The nanobody in this study covered a surface of short β-strands and adjoining loops on a translation elongation factor EFTu-like domain-containing protein from Ruania. Its three complementarity-determining regions (CDRs) and part of its framework lay against a mixture of aliphatic side chains, small polar residues and exposed backbone. All structures and binding outcomes described here came from computation, and none was measured.

Target sequence: MFWRKRKAKDSATTTGPTEFTAGSLTVESVFTITGRGTVVAGTVDSGSLAEGQHVTVLRSGQVVVASRIAGVEMFQQRGTVAEAGVQAGLLLEGVHRTMVEPGDVVVG

Starting nanobody: EVQLVESGGGLVQPGGSLRLSCVGSGRTDDLVLFGWYRQAPGQEPEFLARINLSGTTDYADSVKGRFTISRDLAKSTVYLQMDYLKPEDTAVYYCNAFDLKTKRFAWGQGTQVTVSS

Structure prediction before any mutation:
Amino acid sequence: MFWRKRKAKDSATTTGPTEFTAGSLTVESVFTITGRGTVVAGTVDSGSLAEGQHVTVLRSGQVVVASRIAGVEMFQQRGTVAEAGVQAGLLLEGVHRTMVEPGDVVVG
Amino acid sequence: EVQLVESGGGLVQPGGSLRLSCVGSGRTDDLVLFGWYRQAPGQEPEFLARINLSGTTDYADSVKGRFTISRDLAKSTVYLQMDYLKPEDTAVYYCNAFDLKTKRFAWGQGTQVTVSS
Repeated sequence: MFWRKRKAKDSATTTGPTEFTAGSLTVESVFTITGRGTVVAGTVDSGSLAEGQHVTVLRSGQVVVASRIAGVEMFQQRGTVAEAGVQAGLLLEGVHRTMVEPGDVVVG
Repeated sequence: EVQLVESGGGLVQPGGSLRLSCVGSGRTDDLVLFGWYRQAPGQEPEFLARINLSGTTDYADSVKGRFTISRDLAKSTVYLQMDYLKPEDTAVYYCNAFDLKTKRFAWGQGTQVTVSS
């Protein structure tokens, strides 16, 4: 029954965005987890976002801060990748809660 | 719609150089955060470099010092200069840009780079 892993596509797909982890998440809330740091939460708009990924936070098309995803939190699943449509929290390296706000877009 | 088209891939010997180009066409006014990625067979995709509209760049540690991203605003073109190429750099190279309007990435079709003696 374990003949297909989530990393591999079953069909002949075009090369391109469906096979890459680059994605976006629009921030709905920002909070601090004690001992972990600042988390931005929202639903992944497109693509996917993964632990270790280089990301840029945009506000109205302007760069707010560049960072790396240090962790991914998902409500019913543990893992390192949040795919489009999934609600997730992203722990951002070196980002203070005052640097980001709801409406920002995390892009990587 | 928006299209990105890569070119400049090919076969090159170890230690050689290539310059990849990524040309945008169509509705490009909302594109930001131009980047380069690669994927080798059996490997996960890898971020390489990103440049924003003000010219600020970001690089993966694996390519710092060997790869340089740049852009020509007048030509709607983003470049990746790759120097000191190694067999491990063999991959399909993709450019992308983030479309602020759709909140999706636009991707090119990819260009093959093969580093082999």

Residues were numbered sequentially along each chain, without an antibody numbering scheme. Each trial mutated the best design so far, termed the incumbent, and was compared with it.

## Trial 1: L100Y

The CDR3 mutation L100Y gave a much higher predicted affinity than the starting design. Leucine had packed only against target G61, whereas tyrosine lay across target L58, S60, G61 and V105 and hydrogen-bonded to the S60 backbone. A broad ring with a polar tip probably suited this junction of hydrophobic strands and open loop. Binder K103 also gained packing on target V105, although it lost its hydrogen bond to target T26, and binder L33 and R104 lost some packing. The variant became the incumbent.

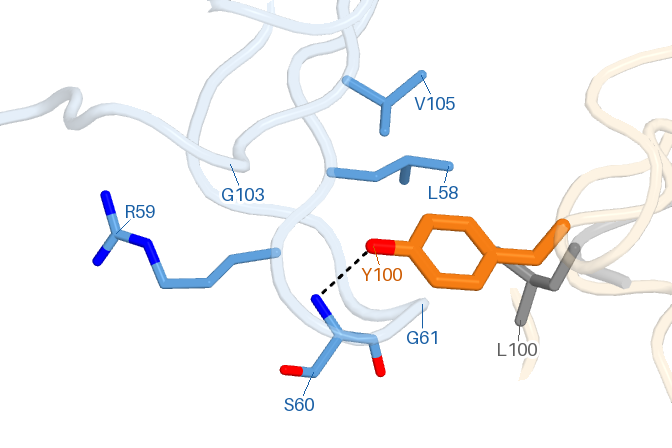
L100Y near target L58, S60, G61 and V105, with the old side chain in gray, the new one in orange and target residues in blue. In every panel, a dashed line is a polar contact in that particular model; only those that persist from model to model count as bonds in the text.

## Trial 2: D30G and D99N

With D30G in CDR1 and D99N in CDR3, the modelled interface improved. Neither position touched the target consistently before or after, and the only new contact, between framework Y94 and target G16, did not readily explain the gain. Removing negative charge or altering loop flexibility may have helped, but the mutations were not tested separately. Both were carried forward.

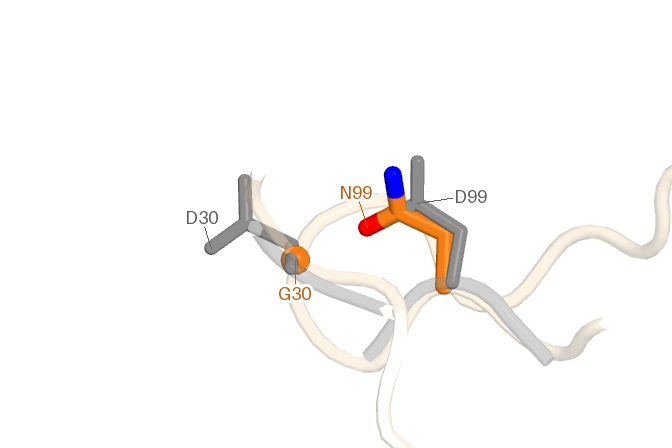
D30G and D99N, with no target residue close enough to be drawn.

## Trial 3: D58S and Y100R

Combining D58S in CDR2 with Y100R in CDR3 lowered predicted affinity sharply. Serine lost the aspartate's hydrogen bond to target H54, and arginine merely grazed target G61, giving up the tyrosine's packing and backbone hydrogen bond. Binder F98 and K103 also lost their packing on target V105, though K103 regained its bond to T26. A flexible, charged chain seemed a poor substitute for the ring, but either mutation could have contributed, and neither was kept.

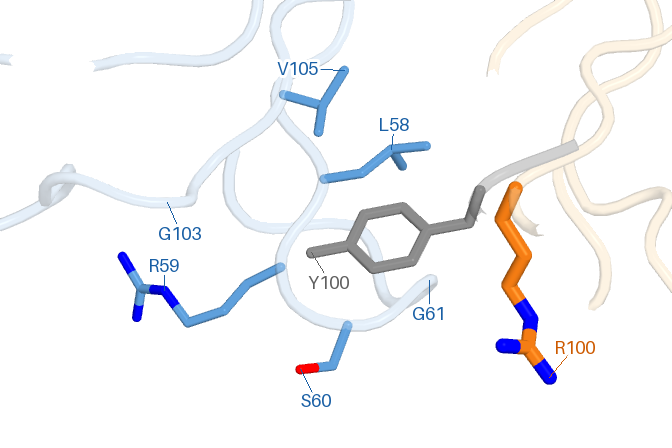
Y100R beside target L58, S60, G61 and V105.

## Trial 4: R50I and K103R

The modelled interface deteriorated greatly under R50I in CDR2 and K103R in CDR3. In the incumbent, R50 hydrogen-bonded to target T56 and to the backbones of H54 and G108. Isoleucine, with no side-chain donors, made only glancing contact with T56. R103 formed a salt bridge with target D45 and a hydrogen bond to T26, while losing the backbone bond to S24. The loss of the R50 network was the likelier cause, and the pair was discarded.

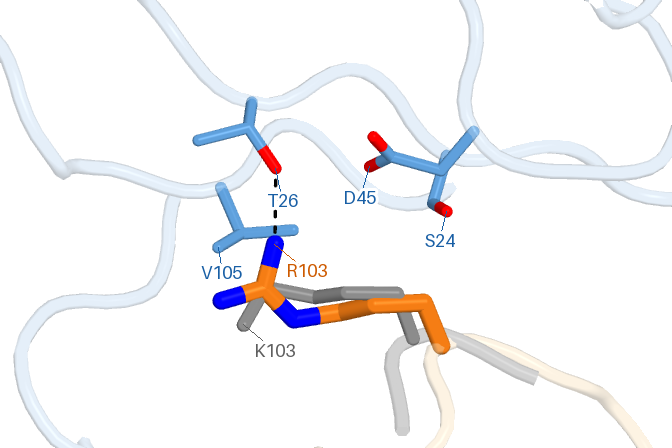
K103R among target S24, T26, D45 and V105.

## Trial 5: D58S and Y100T

Predicted affinity was far lower when D58S was paired with Y100T. The variant could not be placed reliably on the target, so its contacts were unknown. Both new side chains were short and may have been unable to reach target H54 and the S60 loop, respectively. The incumbent stood.

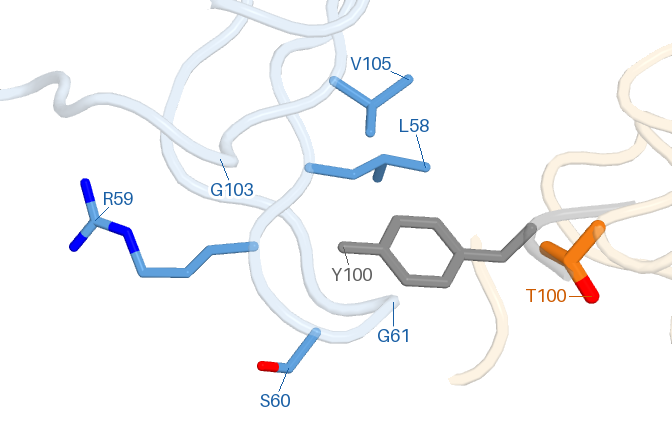
Y100T laid onto the incumbent's pose, near target L58, S60, G61 and V105.

## Trial 6: R50N and K103T

R50N together with K103T caused a large deterioration of the modelled interface and left the binding mode uncertain. Asparagine can donate hydrogen bonds, but probably lacked the length to bridge target H54 and G108. Threonine removed the long lysine chain that had rested on target D45 and V105. The two effects could not be separated, and neither mutation was retained.

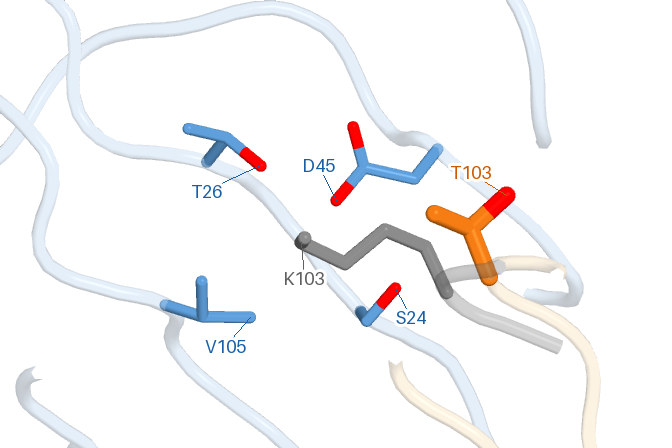
K103T laid onto the incumbent's pose, near target S24, T26, D45 and V105.

## Trial 7: V32A and R50Y

For V32A in CDR1 with R50Y in CDR2, predicted affinity fell steeply. No dependable pose emerged. Binder V32 had only brushed target L58 and G61, which cast more suspicion on position 50, where a rigid ring with a single hydroxyl was unlikely to reproduce arginine's spread of hydrogen bonds. The incumbent was unchanged.

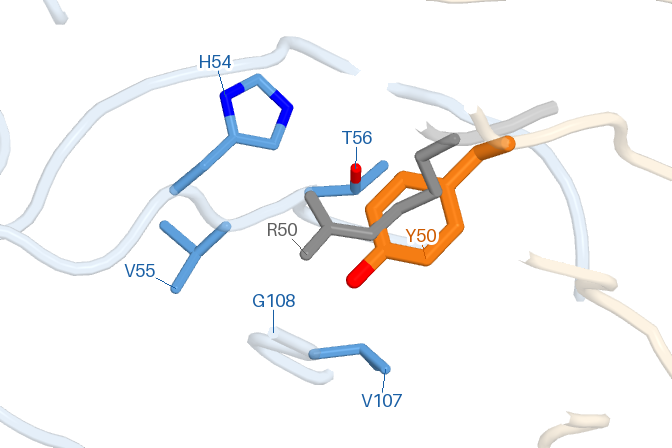
R50Y with target H54, T56, V107 and G108.

## Trial 8: N52L

The single CDR2 mutation N52L made the modelled interface deteriorate severely. Asparagine had packed on target V63, a seemingly natural partner for leucine, yet the variant had no well-defined placement. Crowding or the loss of a polar group that supported the loop were possible causes, though no contacts were available to test either. The mutation was dropped.

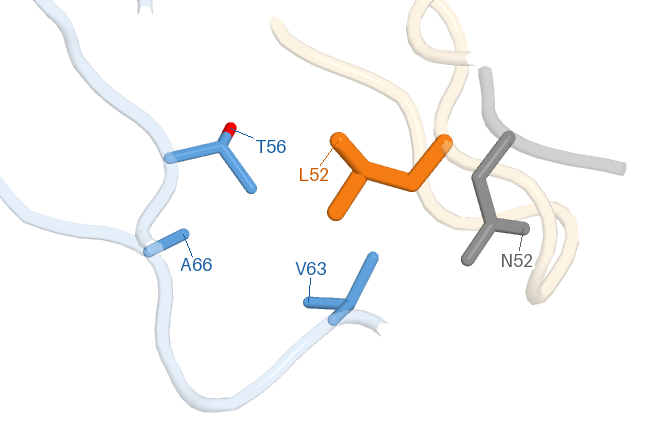
N52L near target T56, V63 and A66.

## Trial 9: N52Q

N52Q likewise gave a much lower predicted affinity. Glutamine still packed on target V63, and small gains appeared at binder L33, D58 and K103, but binder R50 lost its hydrogen bond to target T56. Since the amide was preserved, the extra length may have disturbed the neighbouring arginine. The contacts explained the size of the drop only in part, and N52 remained.

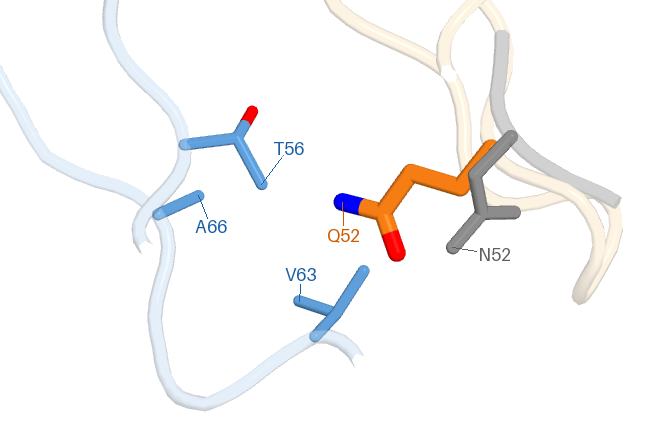
N52Q near target T56, V63 and A66, with the old binder laid onto the new pose.

## Trial 10: N52S and T56Y

Predicted affinity was higher with N52S and T56Y, both in CDR2. Binder T56 had made no lasting contact, whereas Y56 packed on target V63 and A66. S52 scarcely reached V63, and binder L33 recovered its packing on target L58. The small serine may have left room for the ring to cover this hydrophobic patch, although neither mutation was assessed alone. The pair entered the incumbent.

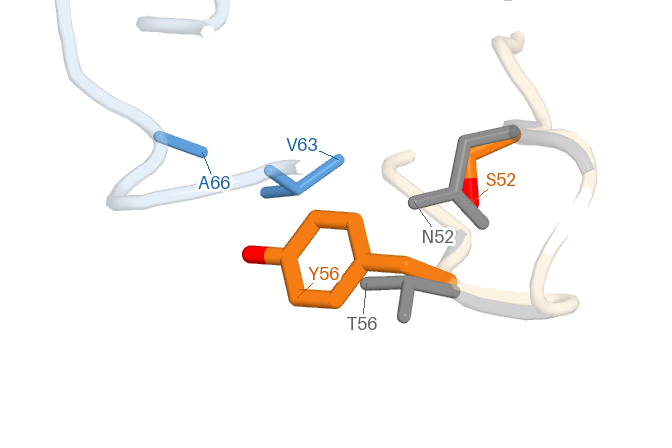
T56Y and N52S beside target V63 and A66.

## Trial 11: F98I

On mutation F98I in CDR3, the modelled interface deteriorated. Phenylalanine had spanned target S24, L58, V105 and V107, of which isoleucine retained only V107. New packing between framework Q39 and target F20 did not compensate. Hydrophobicity alone appeared insufficient at a site that called for the reach of a ring, and F98 was kept.

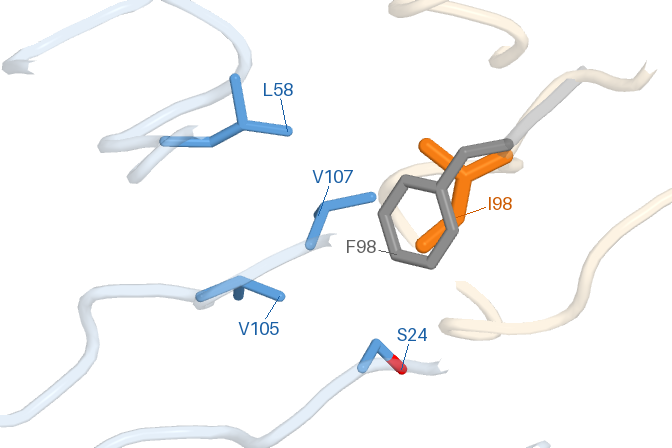
F98I against target S24, L58, V105 and V107.

## Trial 12: D58G and F98Y

A large fall in predicted affinity followed D58G in CDR2 with F98Y in CDR3. The pose shifted, neither new residue held a stable contact, and binder Y37 and R50 lost their hydrogen bonds to the target G108 backbone. The added hydroxyl may have fitted poorly in the largely nonpolar site of F98, but glycine also removed the bond to target H54. The variant was set aside.

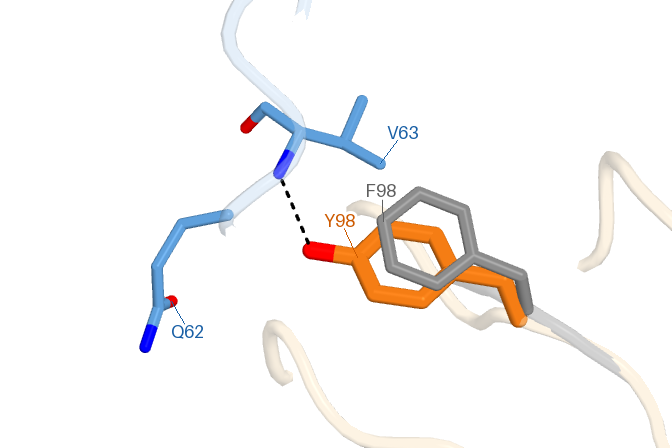
F98Y near target Q62 and V63, with the old binder laid onto the new pose.

## Trial 13: R104W and F105Y

The CDR3 pair R104W and F105Y produced a much lower predicted affinity, with no trustworthy pose. R104 had been marginal to the interface, just reaching target S46, while F105 had packed on target A22, G23 and V107. A hydroxyl on that flat, nonpolar patch or a bulky tryptophan next door could have been responsible. Neither was adopted.

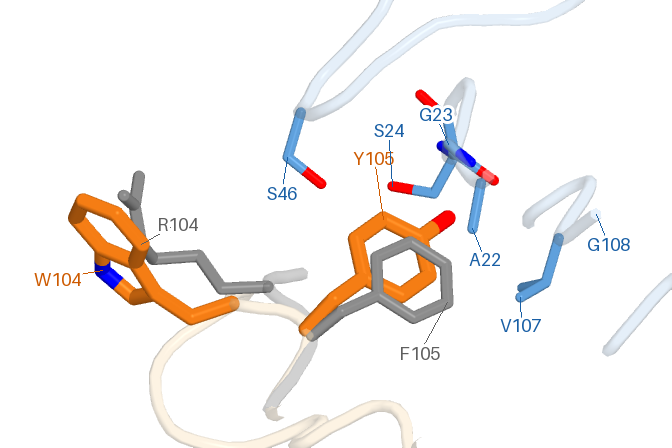
F105Y and R104W laid onto the incumbent's pose, near target A22, G23, S46 and V107.

## Trial 14: L33T and R50H

Predicted affinity was lower for L33T in CDR1 with R50H in CDR2. Leucine had packed on target T56, L58 and V107, which threonine only skimmed. Histidine packed on target H54 and G108 but made none of arginine's hydrogen bonds. Binder D58 gained packing on target H54, and binder Y94 lost contact with G16. Both shortened side chains plausibly contributed, and the incumbent was retained.

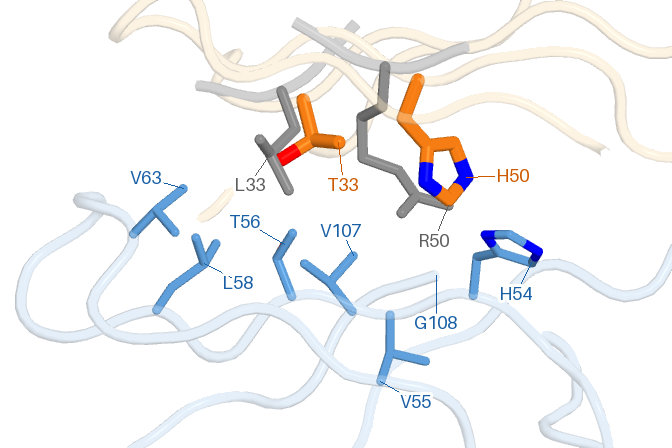
R50H and L33T facing target H54, T56, L58, V107 and G108.

## Trial 15: V32N and Y100L

V32N in CDR1 with the CDR3 reversion Y100L left predicted affinity essentially unchanged. Leucine kept contact with target L58 and V105 but lost the S60 loop, and binder K103 lost its backbone bond to target S24. N32, however, packed on target L58 and hydrogen-bonded to the G61 backbone. Given the effect of tyrosine in trial 1, asparagine may have compensated by holding the same loop from CDR1. The incumbent stayed in place.

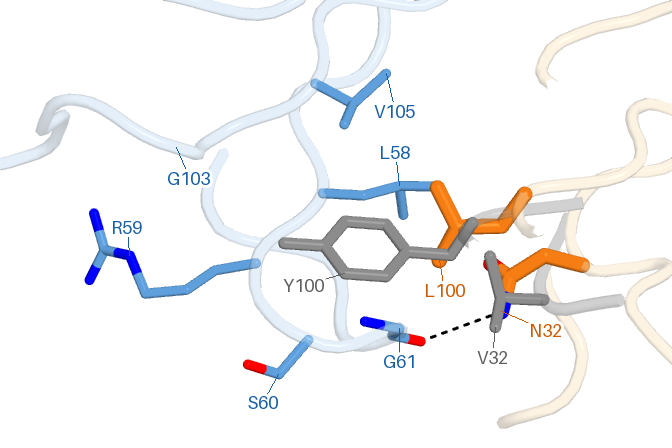
Y100L and V32N near target L58, S60, G61 and V105.

## Trial 16: L33S

With L33S alone in CDR1, the modelled interface deteriorated markedly. Serine lost the leucine's packing on target T56 and L58 and hardly reached V107. Binder V32 settled against target G61, but binder Y94 lost contact with G16 and K103 lost its backbone bond to S24. As with threonine, a small polar residue apparently left this hydrophobic site underfilled, and L33 was kept.

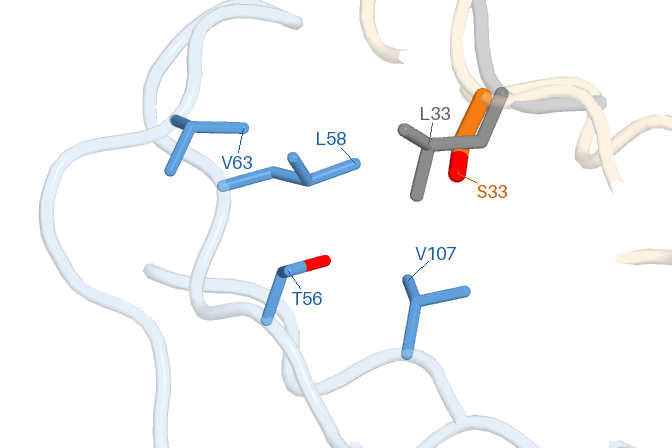
L33S opposite target T56, L58, V63 and V107.

## The final design and the target's preferences

The best design was that of trial 10, carrying D30G, N52S, T56Y, D99N and L100Y. Its predicted affinity was far higher than that of the start, and its interface was modelled with confidence.

Final nanobody: EVQLVESGGGLVQPGGSLRLSCVGSGRTDGLVLFGWYRQAPGQEPEFLARISLSGYTDYADSVKGRFTISRDLAKSTVYLQMDYLKPEDTAVYYCNAFNYKTKRFAWGQGTQVTVSS

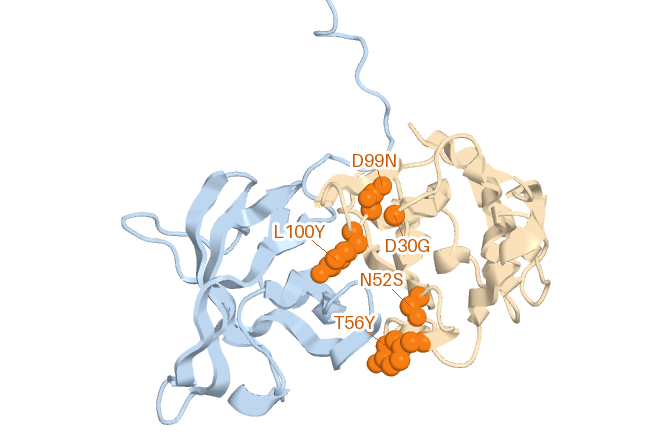
The final complex, with the target in pale blue, the binder in pale orange and side chains that differ from the start as orange spheres.

The predictions favored large nonpolar side chains over the patch around target L58, V105 and V107, with single mutations supporting leucine at binder position 33 and phenylalanine at 98. Binder F105 extended this cover to target A22 and G23. At the edges, they favored Y100, which combined packing with a hydrogen bond to the S60 loop, and Y56 over target V63 and A66, accompanied by a small residue at 52. V32N hinted at another way of holding the S60 loop.

The favored polar contacts were those of binder R50 with target H54, T56 and G108, binder D58 with H54, binder Y37 with G108, and the K103 backbone with target S24 and S46. Every variant that replaced R50, D58 or K103 had lower predicted affinity, although each carried a second mutation. The predictions argued against small polar residues at 33, isoleucine at 98, and leucine or glutamine at 52. Less certainly, they disfavored arginine or threonine at 100 and a hydroxyl on the rings at 98 and 105.